Target, a MaoC-like dehydratase from Bacilli: MTGLKDLQVGESLEEITLPPVSRLDLIKYAGASGDYNPIHTIDEEAEKAGLPGIIAHGMWTMGNLAKLFTPYFEEGFIQDYSIRFKGMVFLNDVITLHAVLDEQGEEELNFSVRAANQDGRDVIKGSVVFCKRFITAAT

Starting design, a 93-residue minibinder: MSVTLKGIRIGNITVAISYESGFAMINVNRLDEKTFELLLEIVEKLKDFKLIHIPVDLSKLTDEKVKEIKEKAKAVIIFGEGKHSSDDATLLN

The predicted pose of the binder on its target:
Amino acid sequence: MTGLKDLQVGESLEEITLPPVSRLDLIKYAGASGDYNPIHTIDEEAEKAGLPGIIAHGMWTMGNLAKLFTPYFEEGFIQDYSIRFKGMVFLNDVITLHAVLDEQGEEELNFSVRAANQDGRDVIKGSVVFCKRFITAAT
Amino acid sequence: MSVTLKGIRIGNITVAISYESGFAMINVNRLDEKTFELLLEIVEKLKDFKLIHIPVDLSKLTDEKVKEIKEKAKAVIIFGEGKHSSDDATLLN
Repeated sequence: MTGLKDLQVGESLEEITLPPVSRLDLIKYAGASGDYNPIHTIDEEAEKAGLPGIIAHGMWTMGNLAKLFTPYFEEGFIQDYSIRFKGMVFLNDVITLHAVLDEQGEEELNFSVRAANQDGRDVIKGSVVFCKRFITAAT
Repeated sequence: MSVTLKGIRIGNITVAISYESGFAMINVNRLDEKTFELLLEIVEKLKDFKLIHIPVDLSKLTDEKVKEIKEKAKAVIIFGEGKHSSDDATLLN
């Protein structure tokens, strides 16, 4: 795994393409989060709400976006995490997660992040401040 | 709609919090026994939050550790890559 020390401004972290969103994924998240709004799991309730189908919880997408950084948690941590929800995520959507290094300081890396669906439309856009740690290898 | 989390460093753990939304994300540099005990204390202190996400390498969690985390708060979701033996709804690969 390439460490963050080799990353240059303008370069991206390895993209993550999620499996197509499944109904089981959405059911599991509803149960785990306690957010039982039925537009996330019940087709007829999404239709009544004027949606073309059930949608993921916005926070489900935000939670998955953090996967871009988990490979680097022995090198540092997410200090600030700010996102805007730009679009809905539907059943069977294929979401790709993307992070670009915008600025590099001695201890901080500033990323632009986004999640986009199979049509290239952003469903999340945001930023992450990732703080490096000087952790010795003596573990 | 937007969500902004601001981090507070506590040892080898950073807790990023939005009090407005009641959402926290806990990230852990390394999951040794000392850090795991601190993680449990932090999750318990945040137990009234609407939702807690813990992005982590799933291969580092035993079923017993998952159970201990779940006992501390109602809405904890552990995210990450890696294999885990549990089908628990709180684990999202």

The site combined a strand edge, Gly76 to Phe85, with a helical surface that included Tyr29, Ser33, Met59, Met62, Ala66 and Phe73. The binder's first strand paired with that edge, while side chains from the rest of its sheet covered the helices. All structures and binding outcomes here are predictions, with no measured affinities behind them.

## Arg9Ile

Arg9Ile, in the binder's first strand, ranked level with the starting design and was not kept. Isoleucine still lay against target Phe77 and removed a positive charge near target Arg133, but easing that possible repulsion brought no evident benefit.

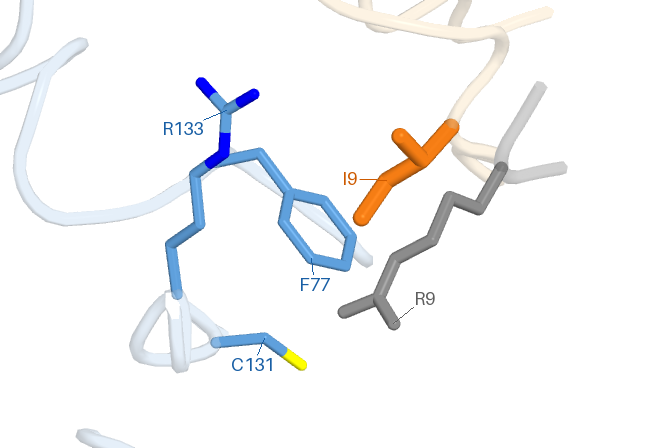
Arg9Ile near target Phe77 and Arg133, with the old side chain gray, the new one orange and target residues blue. Throughout, dashed lines are the polar contacts of just the one model drawn; some don't hold up in repeat predictions, and the text doesn't count them.

## Pro55His

Pro55His, in the fourth strand, ranked better and became the working design. Proline had rested on target Ala66 and Phe73; histidine instead hydrogen-bonded to the target Gly63 backbone. Binder Arg9 also gained bonds to the target backbone, and binder Arg30 a salt bridge with target Glu74. Replacing proline, which fits strands poorly, may have helped too.

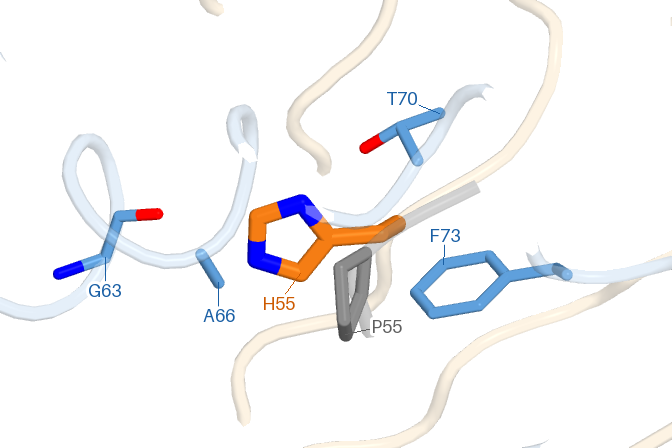
Pro55His beside target Gly63, Ala66, Thr70 and Phe73.

## Ala75Asn

The loop substitution Ala75Asn was inferior by the score and was set aside. Asparagine kept alanine's contact with target Ser33 and added a hydrogen bond to its backbone. The binder's tail lost contacts with target Tyr29 and Lys67, though these losses need not explain the decline.

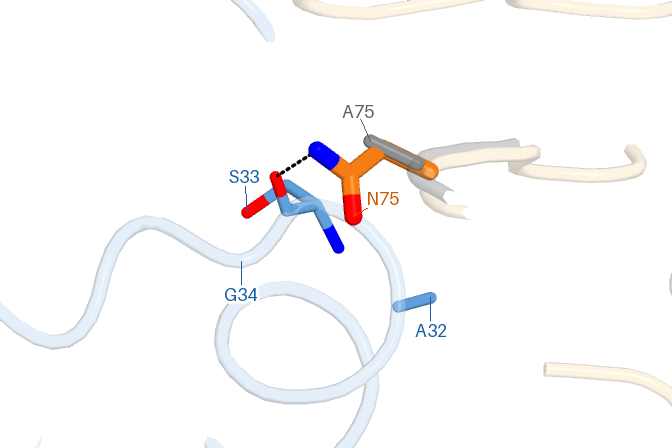
Ala75Asn near target Ala32, Ser33 and Gly34.

## Thr4Ser

Thr4Ser left the ranking about the same, and the working design stood. Serine preserved this first-strand position's hydrogen bond to target Ser82 without threonine's packing, suggesting that the methyl group mattered little.

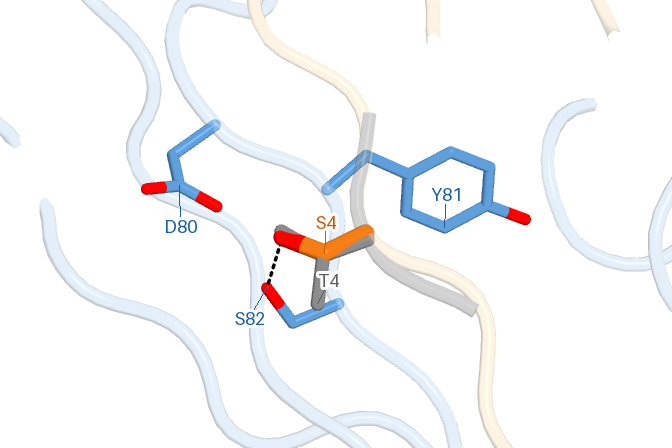
Thr4Ser opposite target Asp80, Tyr81 and Ser82.

## Asn93Tyr

Asn93Tyr, at the binder's C-terminus, made no appreciable difference and was not adopted. Either residue bonded to target Lys67 through its own backbone, which probably explains the indifference to the side chain.

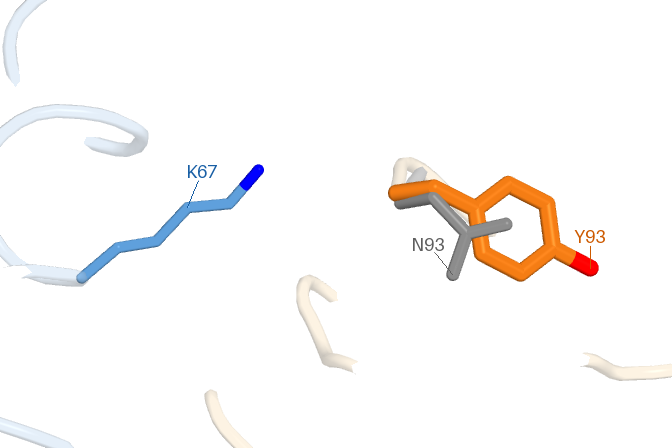
Asn93Tyr beside target Lys67.

## Gly7Thr

The Gly7Thr variant tied with the working design and did not replace it. Glycine had paired with the target Gln79 backbone; threonine touched that residue and bonded to the target backbone at Ile78 and Gln79. Losses nearby may have offset this: binder Leu5 left target Met62, and binder Arg9 lost its bonds to the target backbone.

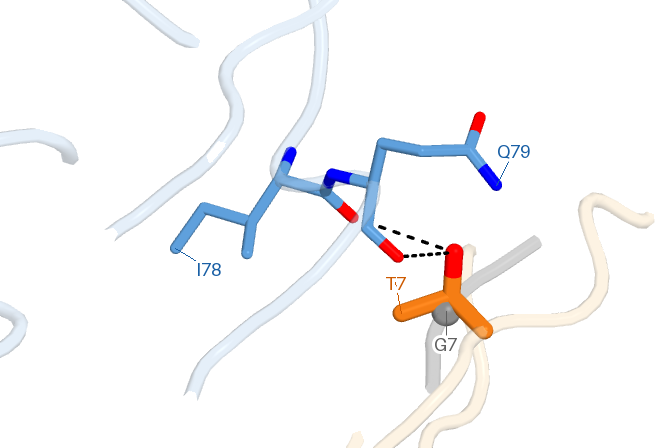
Gly7Thr against target Ile78 and Gln79.

## Thr4Ser/Ile77Val

Thr4Ser/Ile77Val was predicted to bind better and was carried forward. Serine kept the bond to target Ser82, and valine, in the fifth strand, covered target Tyr29, Ala32 and Ser33 as isoleucine had. Binder Val76 gained a backbone hydrogen bond with target Ala32, and binder Phe79 settled on target Tyr29. Since Thr4Ser alone had been neutral, valine was the likelier cause, perhaps because its smaller size let the strand approach more closely.

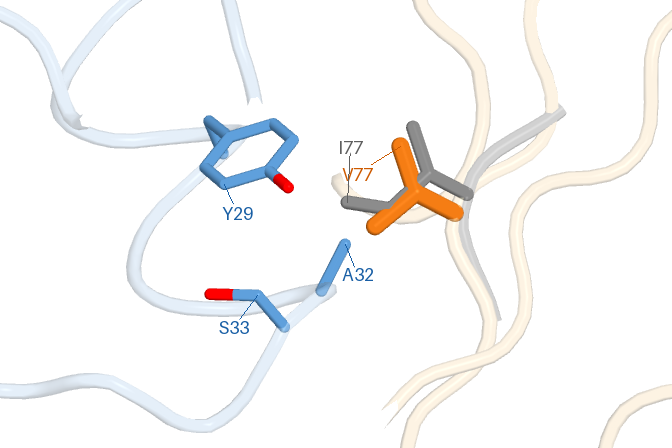
Ile77Val against target Tyr29, Ala32 and Ser33.

## Asn27Phe/Arg30Asn/Ala75Asn

Asn27Phe/Arg30Asn/Ala75Asn was superior by the score, and all three substitutions entered the working design. In the third strand, Asn27 had touched only target Phe73, whereas phenylalanine spanned a largely nonpolar patch of target Ala66, Thr70, Phe73 and Ile78. Binder position 30 gave up its salt bridge to target Glu74, and Asn75 sat against target Ser33, which alanine had only grazed. Burial of the ring was a plausible source of the gain, but no variant isolated it.

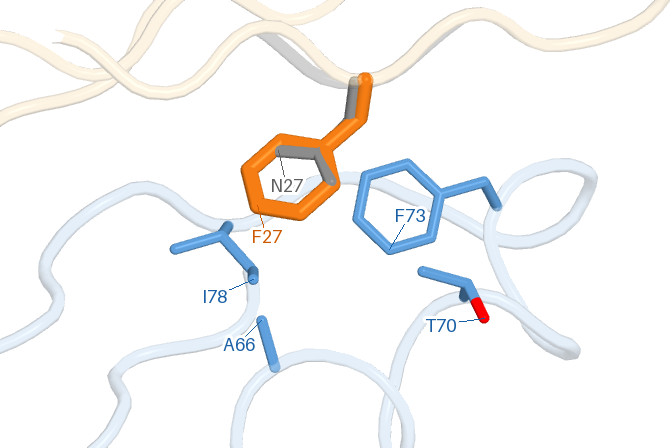
Asn27Phe among target Ala66, Thr70, Phe73 and Ile78.

## Ser2Trp/Gly7Arg/Arg9Gln

Ser2Trp/Gly7Arg/Arg9Gln ranked far worse and was discarded. Tryptophan extended serine's contact with target Arg84 to Ser82 and Ile83. Binder Arg7 reached target Phe77 and Gln79 but lacked glycine's backbone pairing, while Gln9 lost arginine's bonds to the target Phe73 and Gly76 backbone. Disturbed strand pairing may have outweighed the added contacts, although the blame could not be assigned to one substitution.

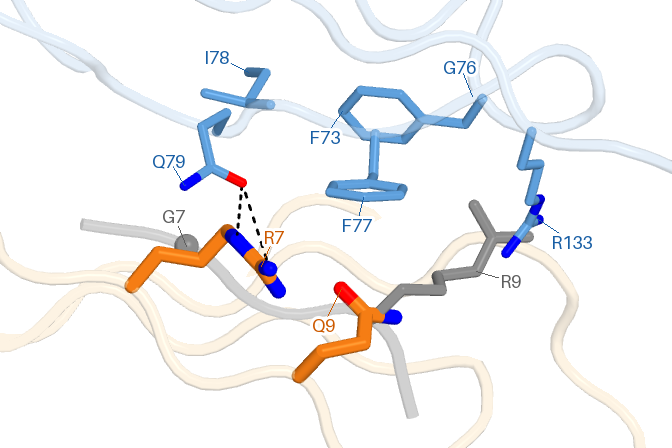
Arg9Gln and Gly7Arg near target Phe73, Gly76, Phe77 and Gln79.

## Thr14Ser

With Thr14Ser, in the second strand, the ranking hardly moved, so threonine stayed. Serine still met target Phe77, and the loss of contact between binder Met25 and target Met62 carried no apparent cost.

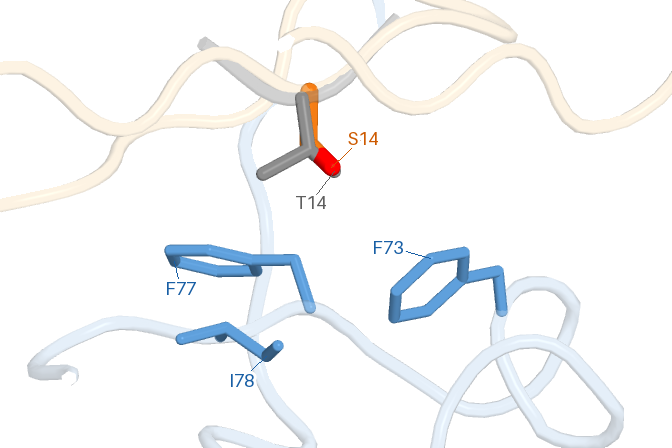
Thr14Ser near target Phe73, Phe77 and Ile78.

## Lys72Ser

Lys72Ser was equivalent by the score and was not retained. Neither residue made lasting contact with the target from this position in the binder's second helix, consistent with the lack of effect.

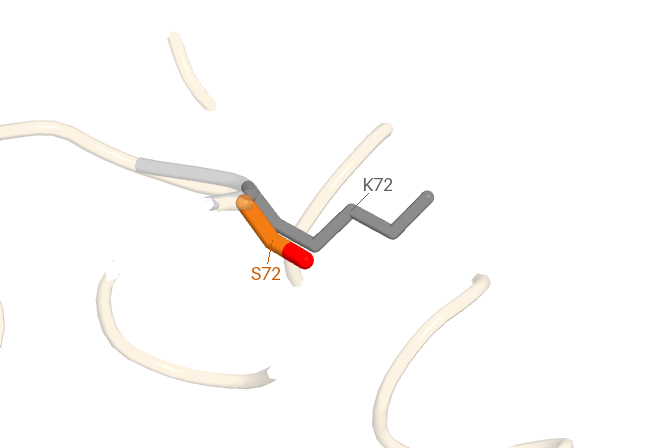
Lys72Ser, with no target residue close enough to be drawn.

## Ser2Phe

Ser2Phe was predicted to bind about as well as the working design, which remained in place. The ring kept serine's contact with target Arg84 and also reached target Ser82. These polar neighbors probably offered little reward for extra hydrophobic surface.

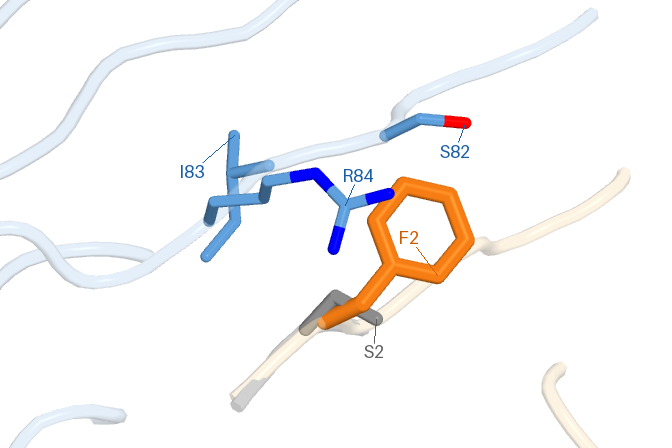
Ser2Phe alongside target Ser82, Ile83 and Arg84.

## Leu5Arg/Asn29His/Asn75Gln

Leu5Arg/Asn29His/Asn75Gln was far inferior by the score and was dropped. Arginine preserved the backbone pairing with target Tyr81 but lost leucine's packing against target Met62 and Tyr81. Binder His29 touched target Phe73 and Phe77 without asparagine's hydrogen bond to target Glu74, while Gln75 stayed on target Ser33. Placing a charge at a hydrophobic contact was the likeliest problem, though it was not tested alone.

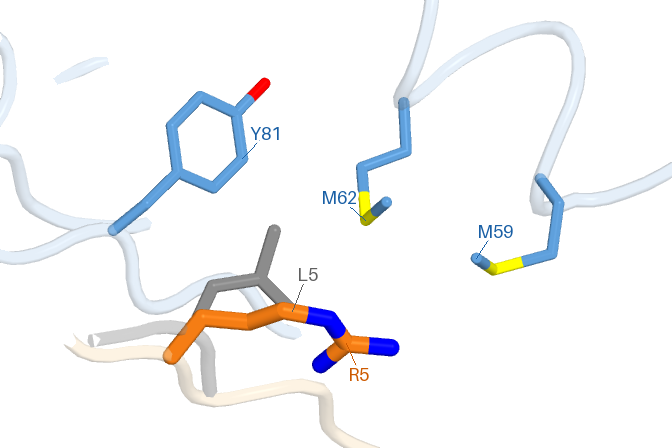
Leu5Arg near target Met59, Met62 and Tyr81.

## Ala89Asp

Ala89Asp, in the binder's tail, ranked about the same and was not taken up. A salt bridge replaced alanine's packing against target Lys28, while binder Leu92 left target Tyr29 and binder Asn93 lost its bond to target Lys67. The tail seemed to trade one set of contacts for another of similar value.

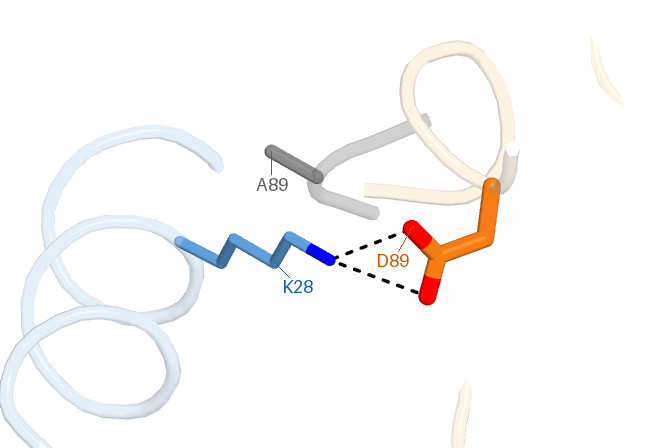
Ala89Asp beside target Lys28, with the old binder laid onto the new pose.

## Gly7Tyr/Asn30Trp/Asn93Gln

Gly7Tyr/Asn30Trp/Asn93Gln was predicted to bind worse and was not kept. Tyrosine lay on target Gln79 and Asp80, exchanging glycine's pairing for a bond to the target Tyr81 backbone. Binder Trp30 newly touched target Glu74, and Gln93 kept the backbone bond to target Lys67. Binder Met1 also lost its pairing with target Phe85, suggesting that the first strand had shifted, possibly to accommodate the tyrosine.

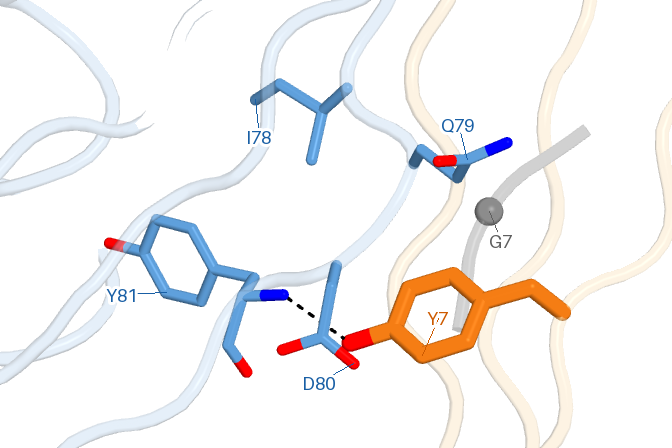
Gly7Tyr along target Ile78, Gln79, Asp80 and Tyr81.

## Ser4Leu/Gly7Trp

The Ser4Leu/Gly7Trp variant ranked far worse, leaving the working design unchanged. Leucine could not make serine's hydrogen bond and scarcely reached target Ser82. Tryptophan spread over target Ile78 through Tyr81 but lost glycine's backbone pairing, and binder Ser2, Val3 and Leu5 all shed contacts. Bulk at position 7 again appeared to unsettle the strand, though the missing hydroxyl may have contributed.

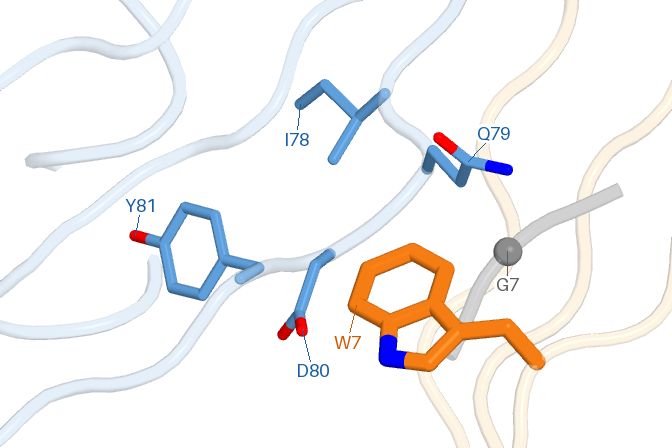
Gly7Trp beside target Ile78, Gln79, Asp80 and Tyr81.

## Phe23Leu

Phe23Leu, in the third strand, was neutral by the score and was not adopted. Leucine kept the contact with target Met59 and added target Met62, so this methionine surface did not appear to require an aromatic partner.

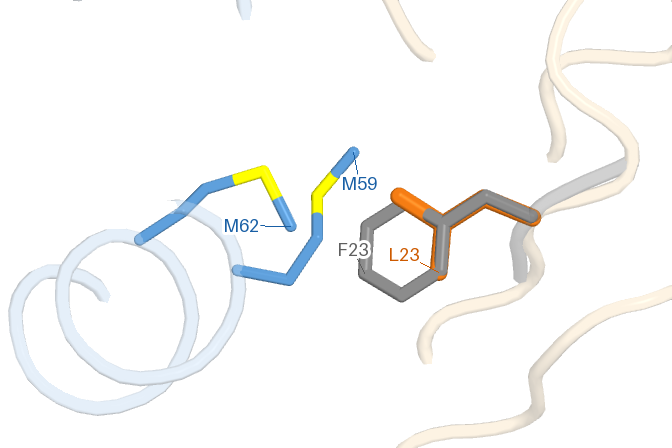
Phe23Leu against target Met59 and Met62.

## Phe27Asn/His55Asn

Phe27Asn/His55Asn was predicted to bind far worse and was rejected. Binder Asn27 retained only target Phe73 from the patch the ring had covered. Asn55 lost histidine's bond to target Gly63 and its contact with target Thr70. The shorter side chains probably left this helix poorly covered, though their separate costs were unresolved.

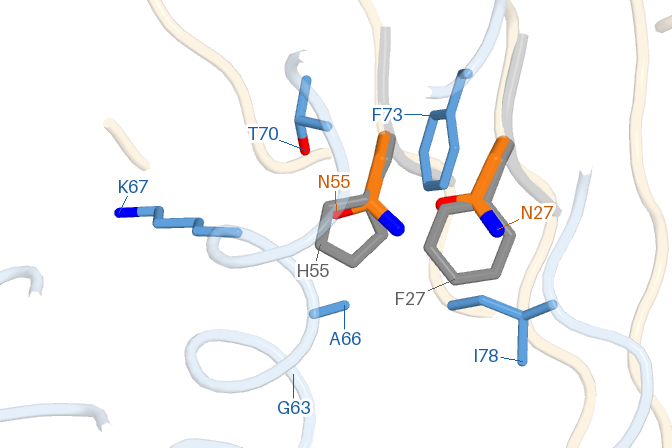
Phe27Asn and His55Asn facing target Gly63, Ala66, Thr70 and Phe73.

## Met25Phe

Met25Phe ranked alongside the working design, and methionine stayed. From the third strand, the ring kept contact with target Met62 and Tyr81 and also reached target Met59, Gly63 and Ala66. Binder Val3 lost its contact with target Met59, so the packing may have been redistributed more than strengthened.

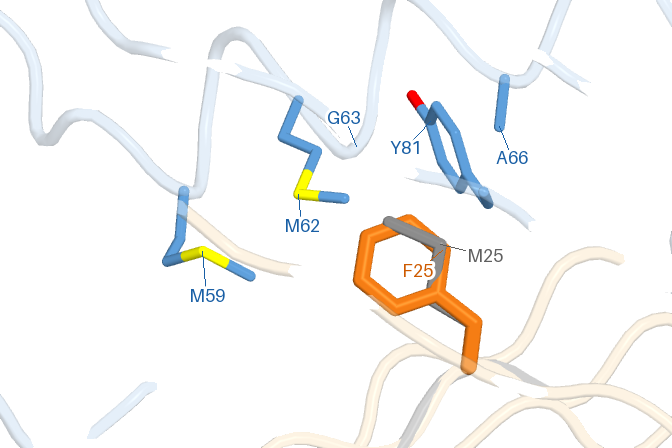
Met25Phe among target Met59, Met62, Gly63, Ala66 and Tyr81.

## Final design and target preferences

The best design carried Thr4Ser/Asn27Phe/Arg30Asn/Pro55His/Ala75Asn/Ile77Val. It ranked far better than the start, and its interface was predicted with confidence.

Final sequence: MSVSLKGIRIGNITVAISYESGFAMIFVNNLDEKTFELLLEIVEKLKDFKLIHIHVDLSKLTDEKVKEIKEKAKNVVIFGEGKHSSDDATLLN

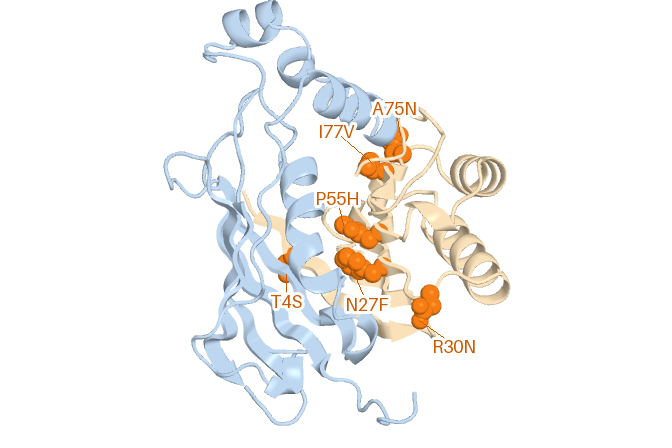
The final complex, with the target pale blue, the binder pale orange and side chains that differ from the start as orange spheres.

The predictions favored a first strand paired through binder residues 1, 3, 5 and 7 with target Phe85, Ile83, Tyr81 and Gln79. That strand did best with hydrophobic Val3 and Leu5, a small hydroxyl side chain at position 4, and glycine or threonine at 7.

Over the target's helices, they favored nonpolar side chains at binder positions 23 and 25, phenylalanine at 27 on the patch around target Phe73, histidine at 55 reaching target Gly63, and a compact valine at 77 beside target Ala32. Binder positions 2, 9, 14, 72, 89 and 93 tolerated the single substitutions tried.

The combined variants argued against a bulky residue at binder position 7, a charge at 5, and short polar side chains at both 27 and 55. Added contacts alone were no assurance of better predicted binding, especially when backbone pairing was lost.